# Mutating a minibinder against a NUDIX hydrolase

The target was a NUDIX hydrolase from an Alphaproteobacteria bacterium, possibly a single domain of the protein. The site comprised a strand, the helices and loops beside it, and a stretch near the C-terminus.

Target sequence: MTTSIAIHTAASSGLSIKDYADRIGMLLFAESHKGLFIFTEHVEQVDANEEKRRWKLPQGMLDKPSDKPGHDARSLMRTRFNMDAQEFGIWEVRMTPLQDSLPETQIERKRFRNTLTTWVSAHYYGRIDSWVTFPRRCKWVHVDDILNECQAFKVANYAEVLKLLDERRSTLSTTN

Starting binder, 73 residues: MEEVKRKIRELAERFGVKVDVEAYPGKVLRVILPESFAGLSEEEKVKMRAGIENLAYDNDVPVELVDEAEAAQ

The two are predicted to dock like this:
């Protein structure tokens, strides 16, 4: 599609596409007898070739880089999913935010090229089998399926985010 | 570290539960949930577990919650 190129050359491109947008992201996990499950949100708009990759980890826009990641993560879950912060406990914050580059098909719509996401992991203590209706379609996805069910351009970063689960579990298991 | 241990014990006491809090190398806390924890309602169990995790996080101390039966192994 060449429409965006024509728009930029014809209009003063001072109607800017941002280089990046700051975000908060949540790796919310729960344990069950069937293993470890990750909370995901349905993606309403996907490319035609990604119909089976419609799930994403919760994320939200920030006005500035997060200086209180735990607070921002709790606010994200409350505002997007009506999820009470008393139902989960914050585990870790990834020390370095992760950068994603948006596919060309999304940059024009979103008005930014990249995201810089601060990732927070949290343990959900409620029951995932009695989960009530949320404002957005959501599901619990087995940890082994996440990289197959998420949008393709997010696979590399989600693989890095999942390491938040390994480090803490490994540390505690080796102290015995 | 001792301040965080005290706060965790105080939080648990508000639910009527006395927890043991152990320190491990690398500033990891292990909170032992006693048999009396099992007597709480499911809502209280969720709130206490989440509350302890959040309190530890807010004080920059990692924590693991372990049932007393598991800790005895």
């Amino acid at each position: 599609m060449t429409t965006s190129i024509a728009i930029h050359t014809a209009a003063s491109s001072g109607l800017s596409i941002k280089d990046y947008a700051d975000r908060i992201g949540m790796l919310l996990f729960a344990e069950s007898h069937k293993g470890l499950f990750i909370f995901t949100e349905h993606v309403e708009q996907v490319d035609a070739n990604e119909e089976k990759r419609r799930w994403k980890l919760p994320q939200g826009m920030l006005d500035k880089p997060s200086d209180k990641p735990g607070h921002d993560a709790r606010s994200l879950m409350r505002t997007r999913f009506n999820m009470d912060a008393q139902e989960f406990g914050i585990w870790e914050v990834r020390m370095t935010p992760l950068q994603d580059s948006l596919p060309e098909t999304q940059i024009e719509r979103k008005r930014f090229r990249n995201t810089l996401t601060t990732w927070v992991s949290a343990h959900y203590y409620g029951r995932i089998d009695s989960w009530v209706t949320f404002p957005r379609r959501c599901k619990w996805v087995h940890v082994d399926d996440i990289l197959n069910e998420c949008q393709a351009f997010k696979v590399a970063n989600y693989a890095e985010v999942l390491k938040l689960l390994d480090e803490r579990r490994s540390t505690l298991s080796t102290t015995n | 570290m001792e301040e965080v241990k005290r706060k965790i014990r105080e939080l648990a006491e508000r639910f009527g539960v006395k927890v043991d809090v152990e320190a491990y190398p690398g500033k990891v806390l292990r909170v032992i949930l006693p048999e009396s924890f099992a007597g709480l309602s499911e809502e209280e169990k969720v709130k206490m577990r989440a509350g302890i995790e959040n309190l530890a996080y807010d004080n920059d101390v990692p924590v693991e919650l372990v049932d007393e039966a598991e800790a005895a192994q």

All structures and effects on binding were computed, not measured, with each verdict resting on how a predictive model rated the interface. The starting binder could not be placed on the target with confidence. Each mutant was compared with the parent, the best design up to that point.

## Strand 3 and the target's C-terminal tail

Glu64Tyr, in the binder's strand 3, improved the modelled interface. The binder now took up a defined pose, with Tyr64 lying against target Thr175. An aromatic ring offers more packing surface than glutamate and needs no charge partner, which may have helped. The mutant became the parent.

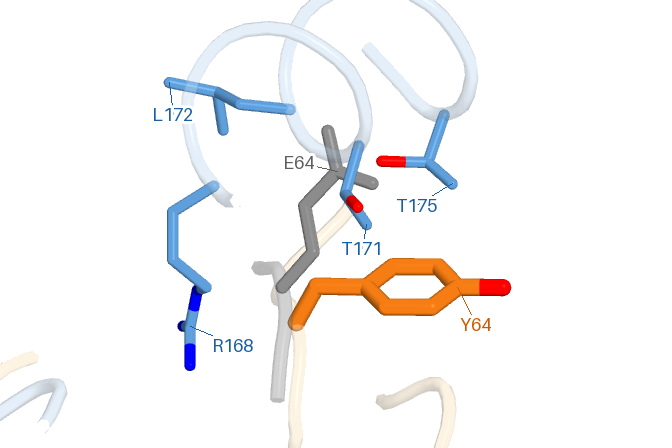
Glu64Tyr near target Arg168, Thr171, Leu172 and Thr175, with the old side chain gray, the new one orange and target residues blue. Throughout, dashed lines are the polar contacts of just the one model drawn; the discussion ignores those that don't recur across predictions.

## Helix 3 and the target's central strand

Ala50Val, in the binder's helix 3, was computed to be strongly unfavorable. Ala50 had rested against target Phe88, whereas the mutant had no reliable pose. The helix probably lay too close to the target here for a branched side chain.

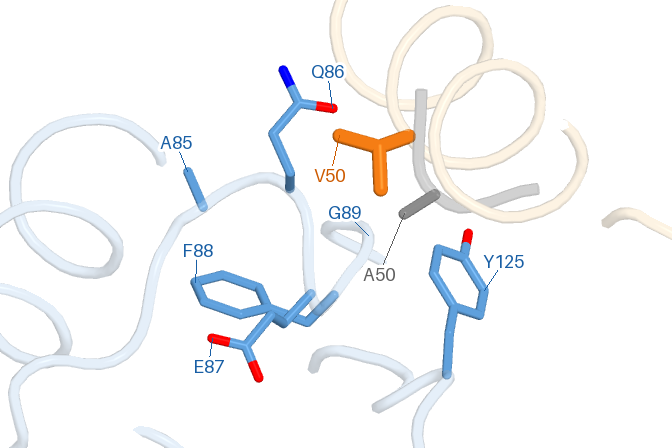
Ala50Val beside target Gln86, Phe88, Gly89 and Tyr125.

With Tyr57Met, further along that helix, the modelled interface deteriorated sharply. The tyrosine had covered target Gly70, Ile90 and Val93, and without it the binder could no longer be placed confidently. Methionine is hydrophobic but flexible, so this largely nonpolar patch seemed to need a broad, rigid ring.

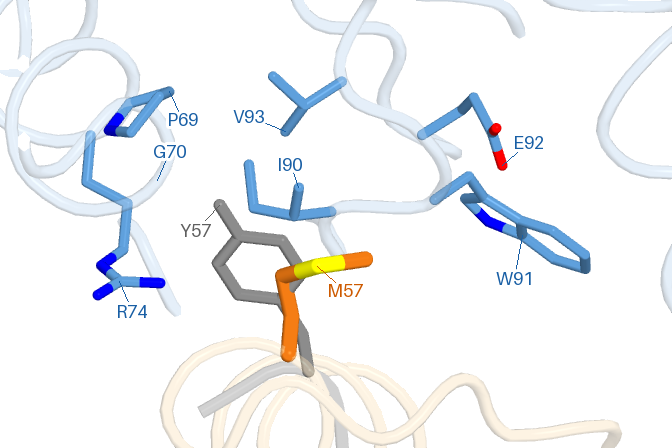
Tyr57Met among target Gly70, Ile90 and Val93.

Tyr57Phe with Val66Leu was expected to enhance affinity. Phe57 kept the tyrosine's contacts and added target Glu92, suggesting that the hydroxyl was dispensable. In strand 3, Val66 had touched target Thr175, while Leu66 only grazed target Leu172. Elsewhere, binder Glu53 gained a hydrogen bond to target Trp91, and binder Tyr24 and Tyr64 met target Thr175 and Arg168, respectively. Neither mutation could be credited alone, and both were carried forward.

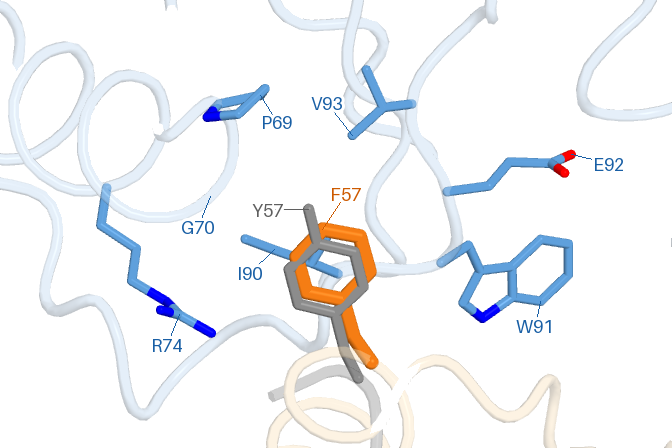
Tyr57Phe among target Gly70, Ile90, Glu92 and Val93.

## Strand 3 at target Arg168

Pro62Met was computed to be favorable. Proline had only brushed target Arg168, but methionine packed against it, plausibly because the longer chain could lie along the arginine's hydrocarbon stem. Binder Tyr24 lost its contact with target Thr175. Met62 joined the parent.

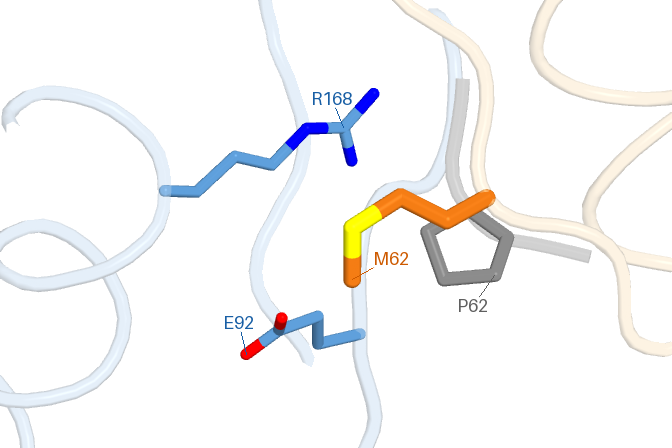
Pro62Met beside target Glu92 and Arg168.

## The contact face of helix 3

The combination of Arg49Gln, Ala50Gly, Glu53Asp and Phe57His was expected to reduce affinity greatly. Gln49 still met target Tyr125, but Gly50 made only glancing contacts where alanine had packed on target Phe88. The shorter Asp53 kept the hydrogen bond to target Tyr125 and lost that to Trp91, while the smaller, more polar His57 no longer reached target Glu92 or Val93.

Binder Met62 and Tyr64 picked up target Trp91, but the backbone hydrogen bond from binder Val63 to target Arg168 disappeared. The helix appeared to fit more loosely, though no single cause was isolated.

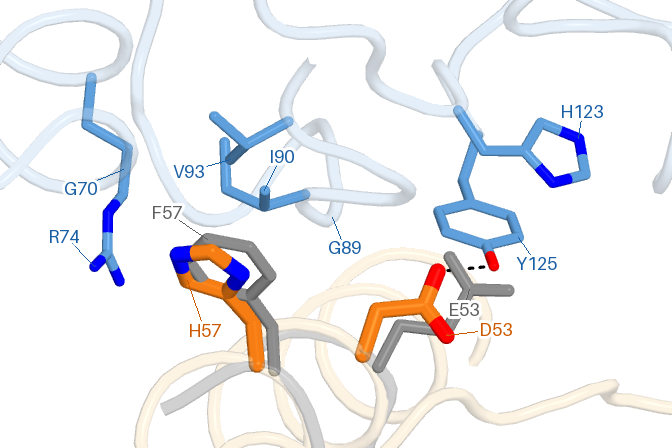
Glu53Asp and Phe57His near target Gly70, Gly89, Ile90, Val93 and Tyr125.

Ala50Asp, Glu53Met, Asp58Asn and Glu70Gln together made the modelled interface deteriorate severely. No dependable pose remained. Asp50 brought a charge to the snug spot at target Phe88, Met53 could not replace glutamate's hydrogen bonds to target Trp91 and Tyr125, and Asn58 lacked the charge for the salt bridge to target Arg74. Any of these could have contributed. Binder Glu70, in helix 4, had made no lasting contact.

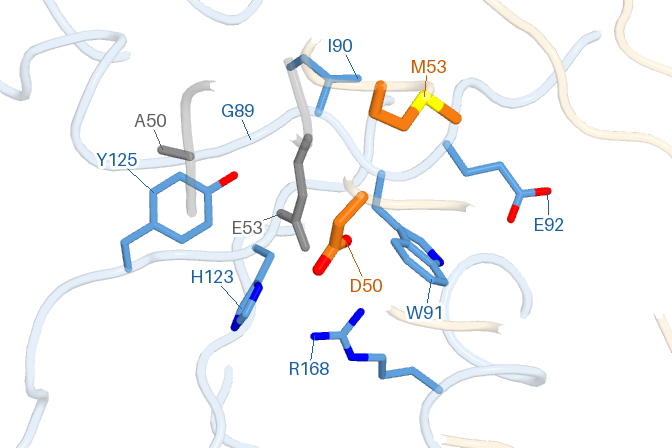
Glu53Met and Ala50Asp near target Gly89, Trp91 and Tyr125.

A mutant carrying Lys47Ser, Arg49Tyr, Ala50Phe and Met62Glu was computed to be highly unfavorable. In the parent, these positions had touched target Gln86, Tyr125, Phe88 and Arg168, respectively; the mutant's placement was uncertain. Crowding by Phe50 would fit the valine result, but the other changes may also have mattered. Glu62 might have paired with target Arg168, yet it did not rescue the pose.

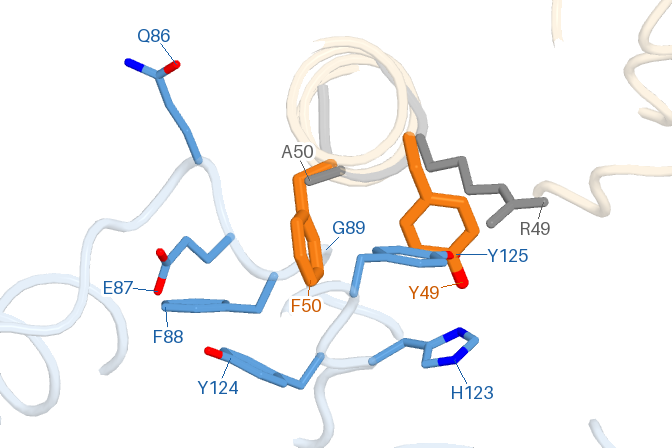
Ala50Phe and Arg49Tyr, overlaid on the parent's pose, near target Phe88 and Tyr125.

## Helix 1

Lys5Glu left the modelled interface essentially unchanged. Neither side chain made steady contact with the target, which probably explained why the charge reversal was tolerated. Binder Tyr64 gained a hydrogen bond to the backbone of target Arg168, without evident benefit. The parent was retained.

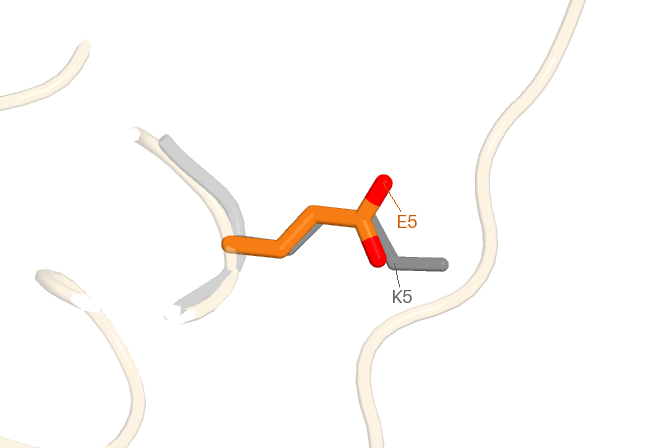
Lys5Glu, with no target residue near enough to be drawn.

## Helix 3, the binder's strands and target Arg74, Glu167 and Arg168

Ala50Ile, Asp58Glu, Met62Asn and Val63Asp were jointly expected to reduce affinity steeply. The model no longer settled on a pose. Ile50 again put a branched group where alanine had met target Phe88, and Glu58 lengthened the acid that had paired with target Arg74. Asn62 and Asp63 made the segment facing target Arg168 more polar, where methionine had packed and valine's backbone had hydrogen-bonded. Their separate effects were unresolved.

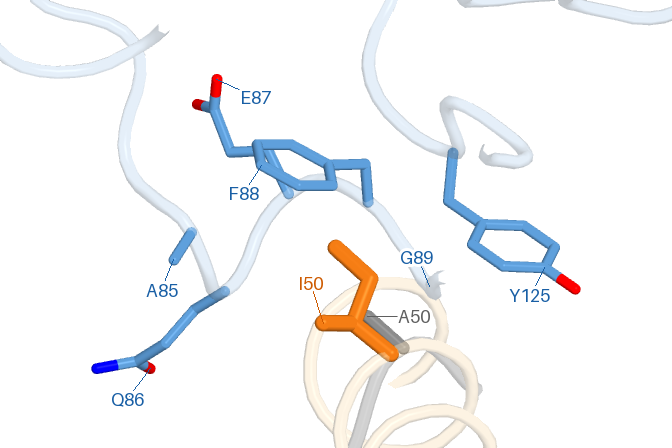
Ala50Ile, overlaid on the parent's pose, near target Phe88, Gly89 and Tyr125.

With Lys5Glu, Tyr24Leu, Val28Lys and Glu70Ala, the modelled interface improved greatly. Val28, in strand 2, had made no steady contact, but the long, positive Lys28 formed a salt bridge with target Glu167. The other mutated positions stayed clear of the target before and after. Binder Ala50, Asn54 and Met62 gained packing on target Tyr125, Gly89 and Glu167, respectively, while binder Lys47 left target Gln86 and binder Tyr64 left target Leu172.

The salt bridge was the most direct explanation, and Lys5Glu alone had been neutral, but Val28Lys was never tested by itself. All four mutations were carried forward.

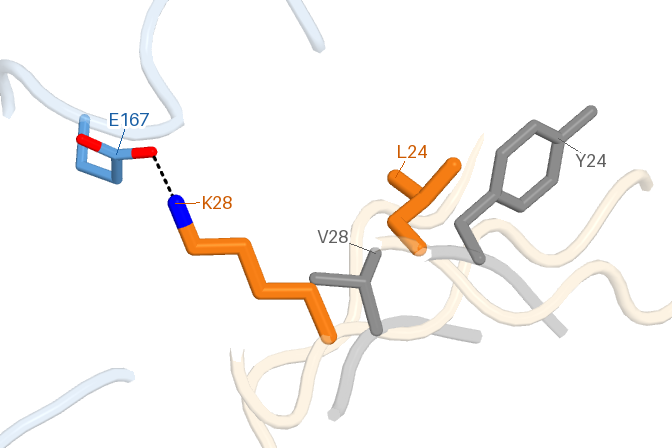
Val28Lys and Tyr24Leu, shown with target Glu167.

Asp58Glu with Val63Glu was computed to be very unfavorable. The pose became uncertain, leaving neither the salt bridge from binder Asp58 to target Arg74 nor the backbone bond from binder Val63 to target Arg168 supported. The longer acid at 58 may have fitted poorly. Alternatively, replacing valine, a good strand former, with an acid near target Glu167 may have unsettled strand 3.

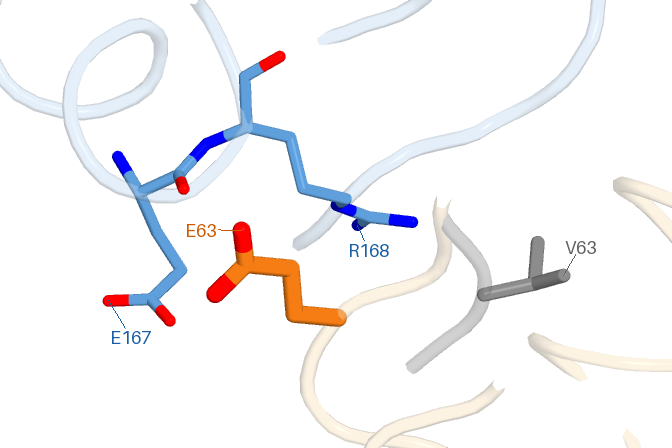
Val63Glu, overlaid on the parent's pose, beside target Glu167 and Arg168.

## Helix 3 across target Ile90, Trp91 and Tyr125

The modelled interface deteriorated markedly with Met48Phe and Phe57Arg. Binder position 48 made no stable contact in either form. Phe57 had covered target Gly70, Ile90, Glu92 and Val93, whereas Arg57, in a different pose, formed salt bridges with target Glu92 and Glu167 and touched target Met95. The new charge pairs apparently did not make up for the lost aromatic packing.

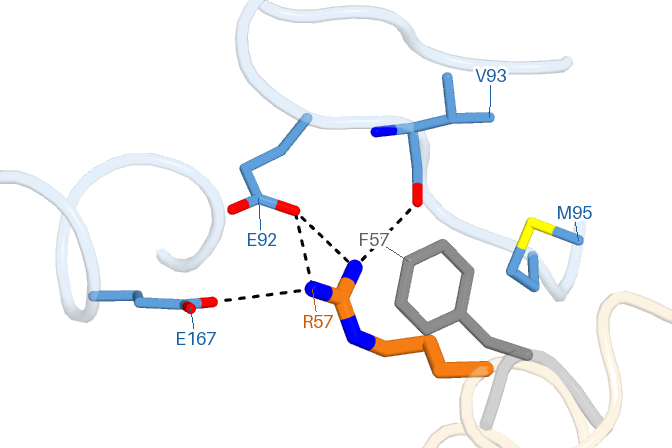
Phe57Arg, with the parent overlaid on the mutant's pose, near target Glu92, Val93, Met95 and Glu167.

Glu53Lys plus Leu66Ala was expected to reduce affinity substantially. Lys53 packed against target Gly89, Trp91 and Tyr125 but lost glutamate's hydrogen bonds, which a lysine amine cannot accept. Ala66 lost the contact that leucine had by then made with target Thr171. Binder Asn54, Phe57 and Met62 also slipped from target Gly89, Glu92 and Glu167, respectively. New contacts from binder Ala50 to target Gln86 and binder Tyr64 to target Trp91 did not compensate.

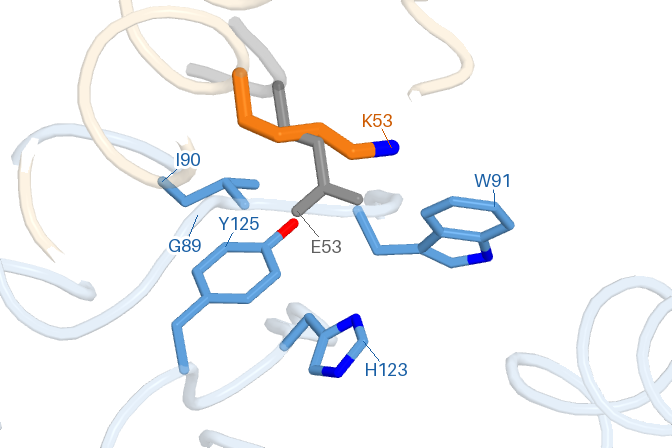
Glu53Lys beside target Gly89, Trp91 and Tyr125.

Arg49Glu and Phe57Asp together were computed to be strongly unfavorable. Arg49 had lain against target Tyr125 and Phe57 on the patch around target Ile90; the mutant had no trustworthy pose. A small acid on that patch, close to target Glu92, probably cost packing and added repulsion, although Glu49 may have contributed.

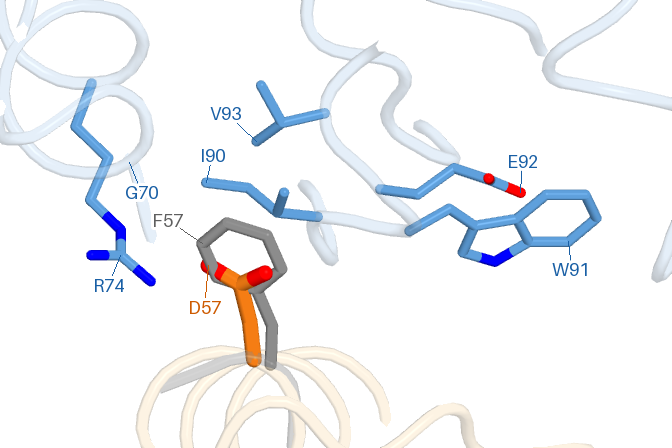
Phe57Asp, overlaid on the parent's pose, among target Gly70, Ile90, Glu92 and Val93.

## What the target favored

The best design carried Lys5Glu, Tyr24Leu, Val28Lys, Tyr57Phe, Pro62Met, Glu64Tyr, Val66Leu and Glu70Ala. Its interface was confidently predicted and far better than that of the start.

Final binder: MEEVERKIRELAERFGVKVDVEALPGKKLRVILPESFAGLSEEEKVKMRAGIENLAFDNDVMVYLLDEAAAAQ

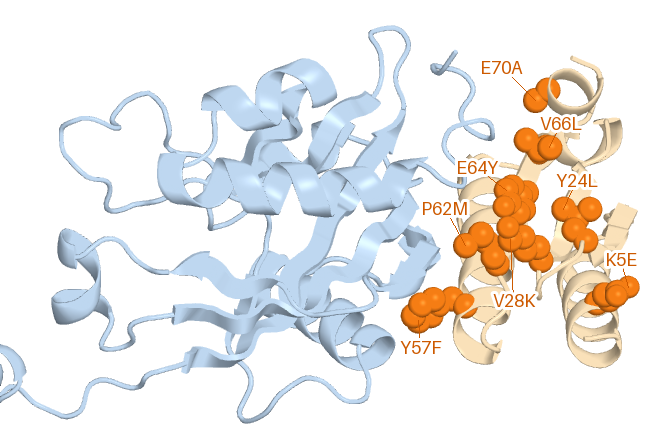
The final complex, with the target pale blue, the binder pale orange and side chains that differed from the start as orange spheres.

The predictions favored a helix lying closely along the target's central strand. It wanted alanine at binder position 50, against target Phe88 and Tyr125, and a large aromatic ring at 57, over target Gly70, Ile90 and Val93. Binder Glu53 hydrogen-bonded to target Trp91 and Tyr125, binder Asn54 bonded to the backbone of target Phe88 and Ile90, and binder Asp58 paired with target Arg74. Binder Val46 and Arg49 added packing around target Tyr125.

Near the target's C-terminus, the favored arrangement had a positive side chain at binder position 28 for target Glu167 and a backbone hydrogen bond from binder Val63 to target Arg168. Binder Met62, Tyr64 and Leu66 spread large, uncharged side chains over target Glu167, Arg168 and Thr171, with Tyr64 also hydrogen-bonding to Glu167.

The predictions argued most directly against added bulk at binder position 50 and loss of the ring at 57. Replacing Glu53 or Asp58, or putting an acid at 63, also looked best avoided, though that evidence came only from combined mutations.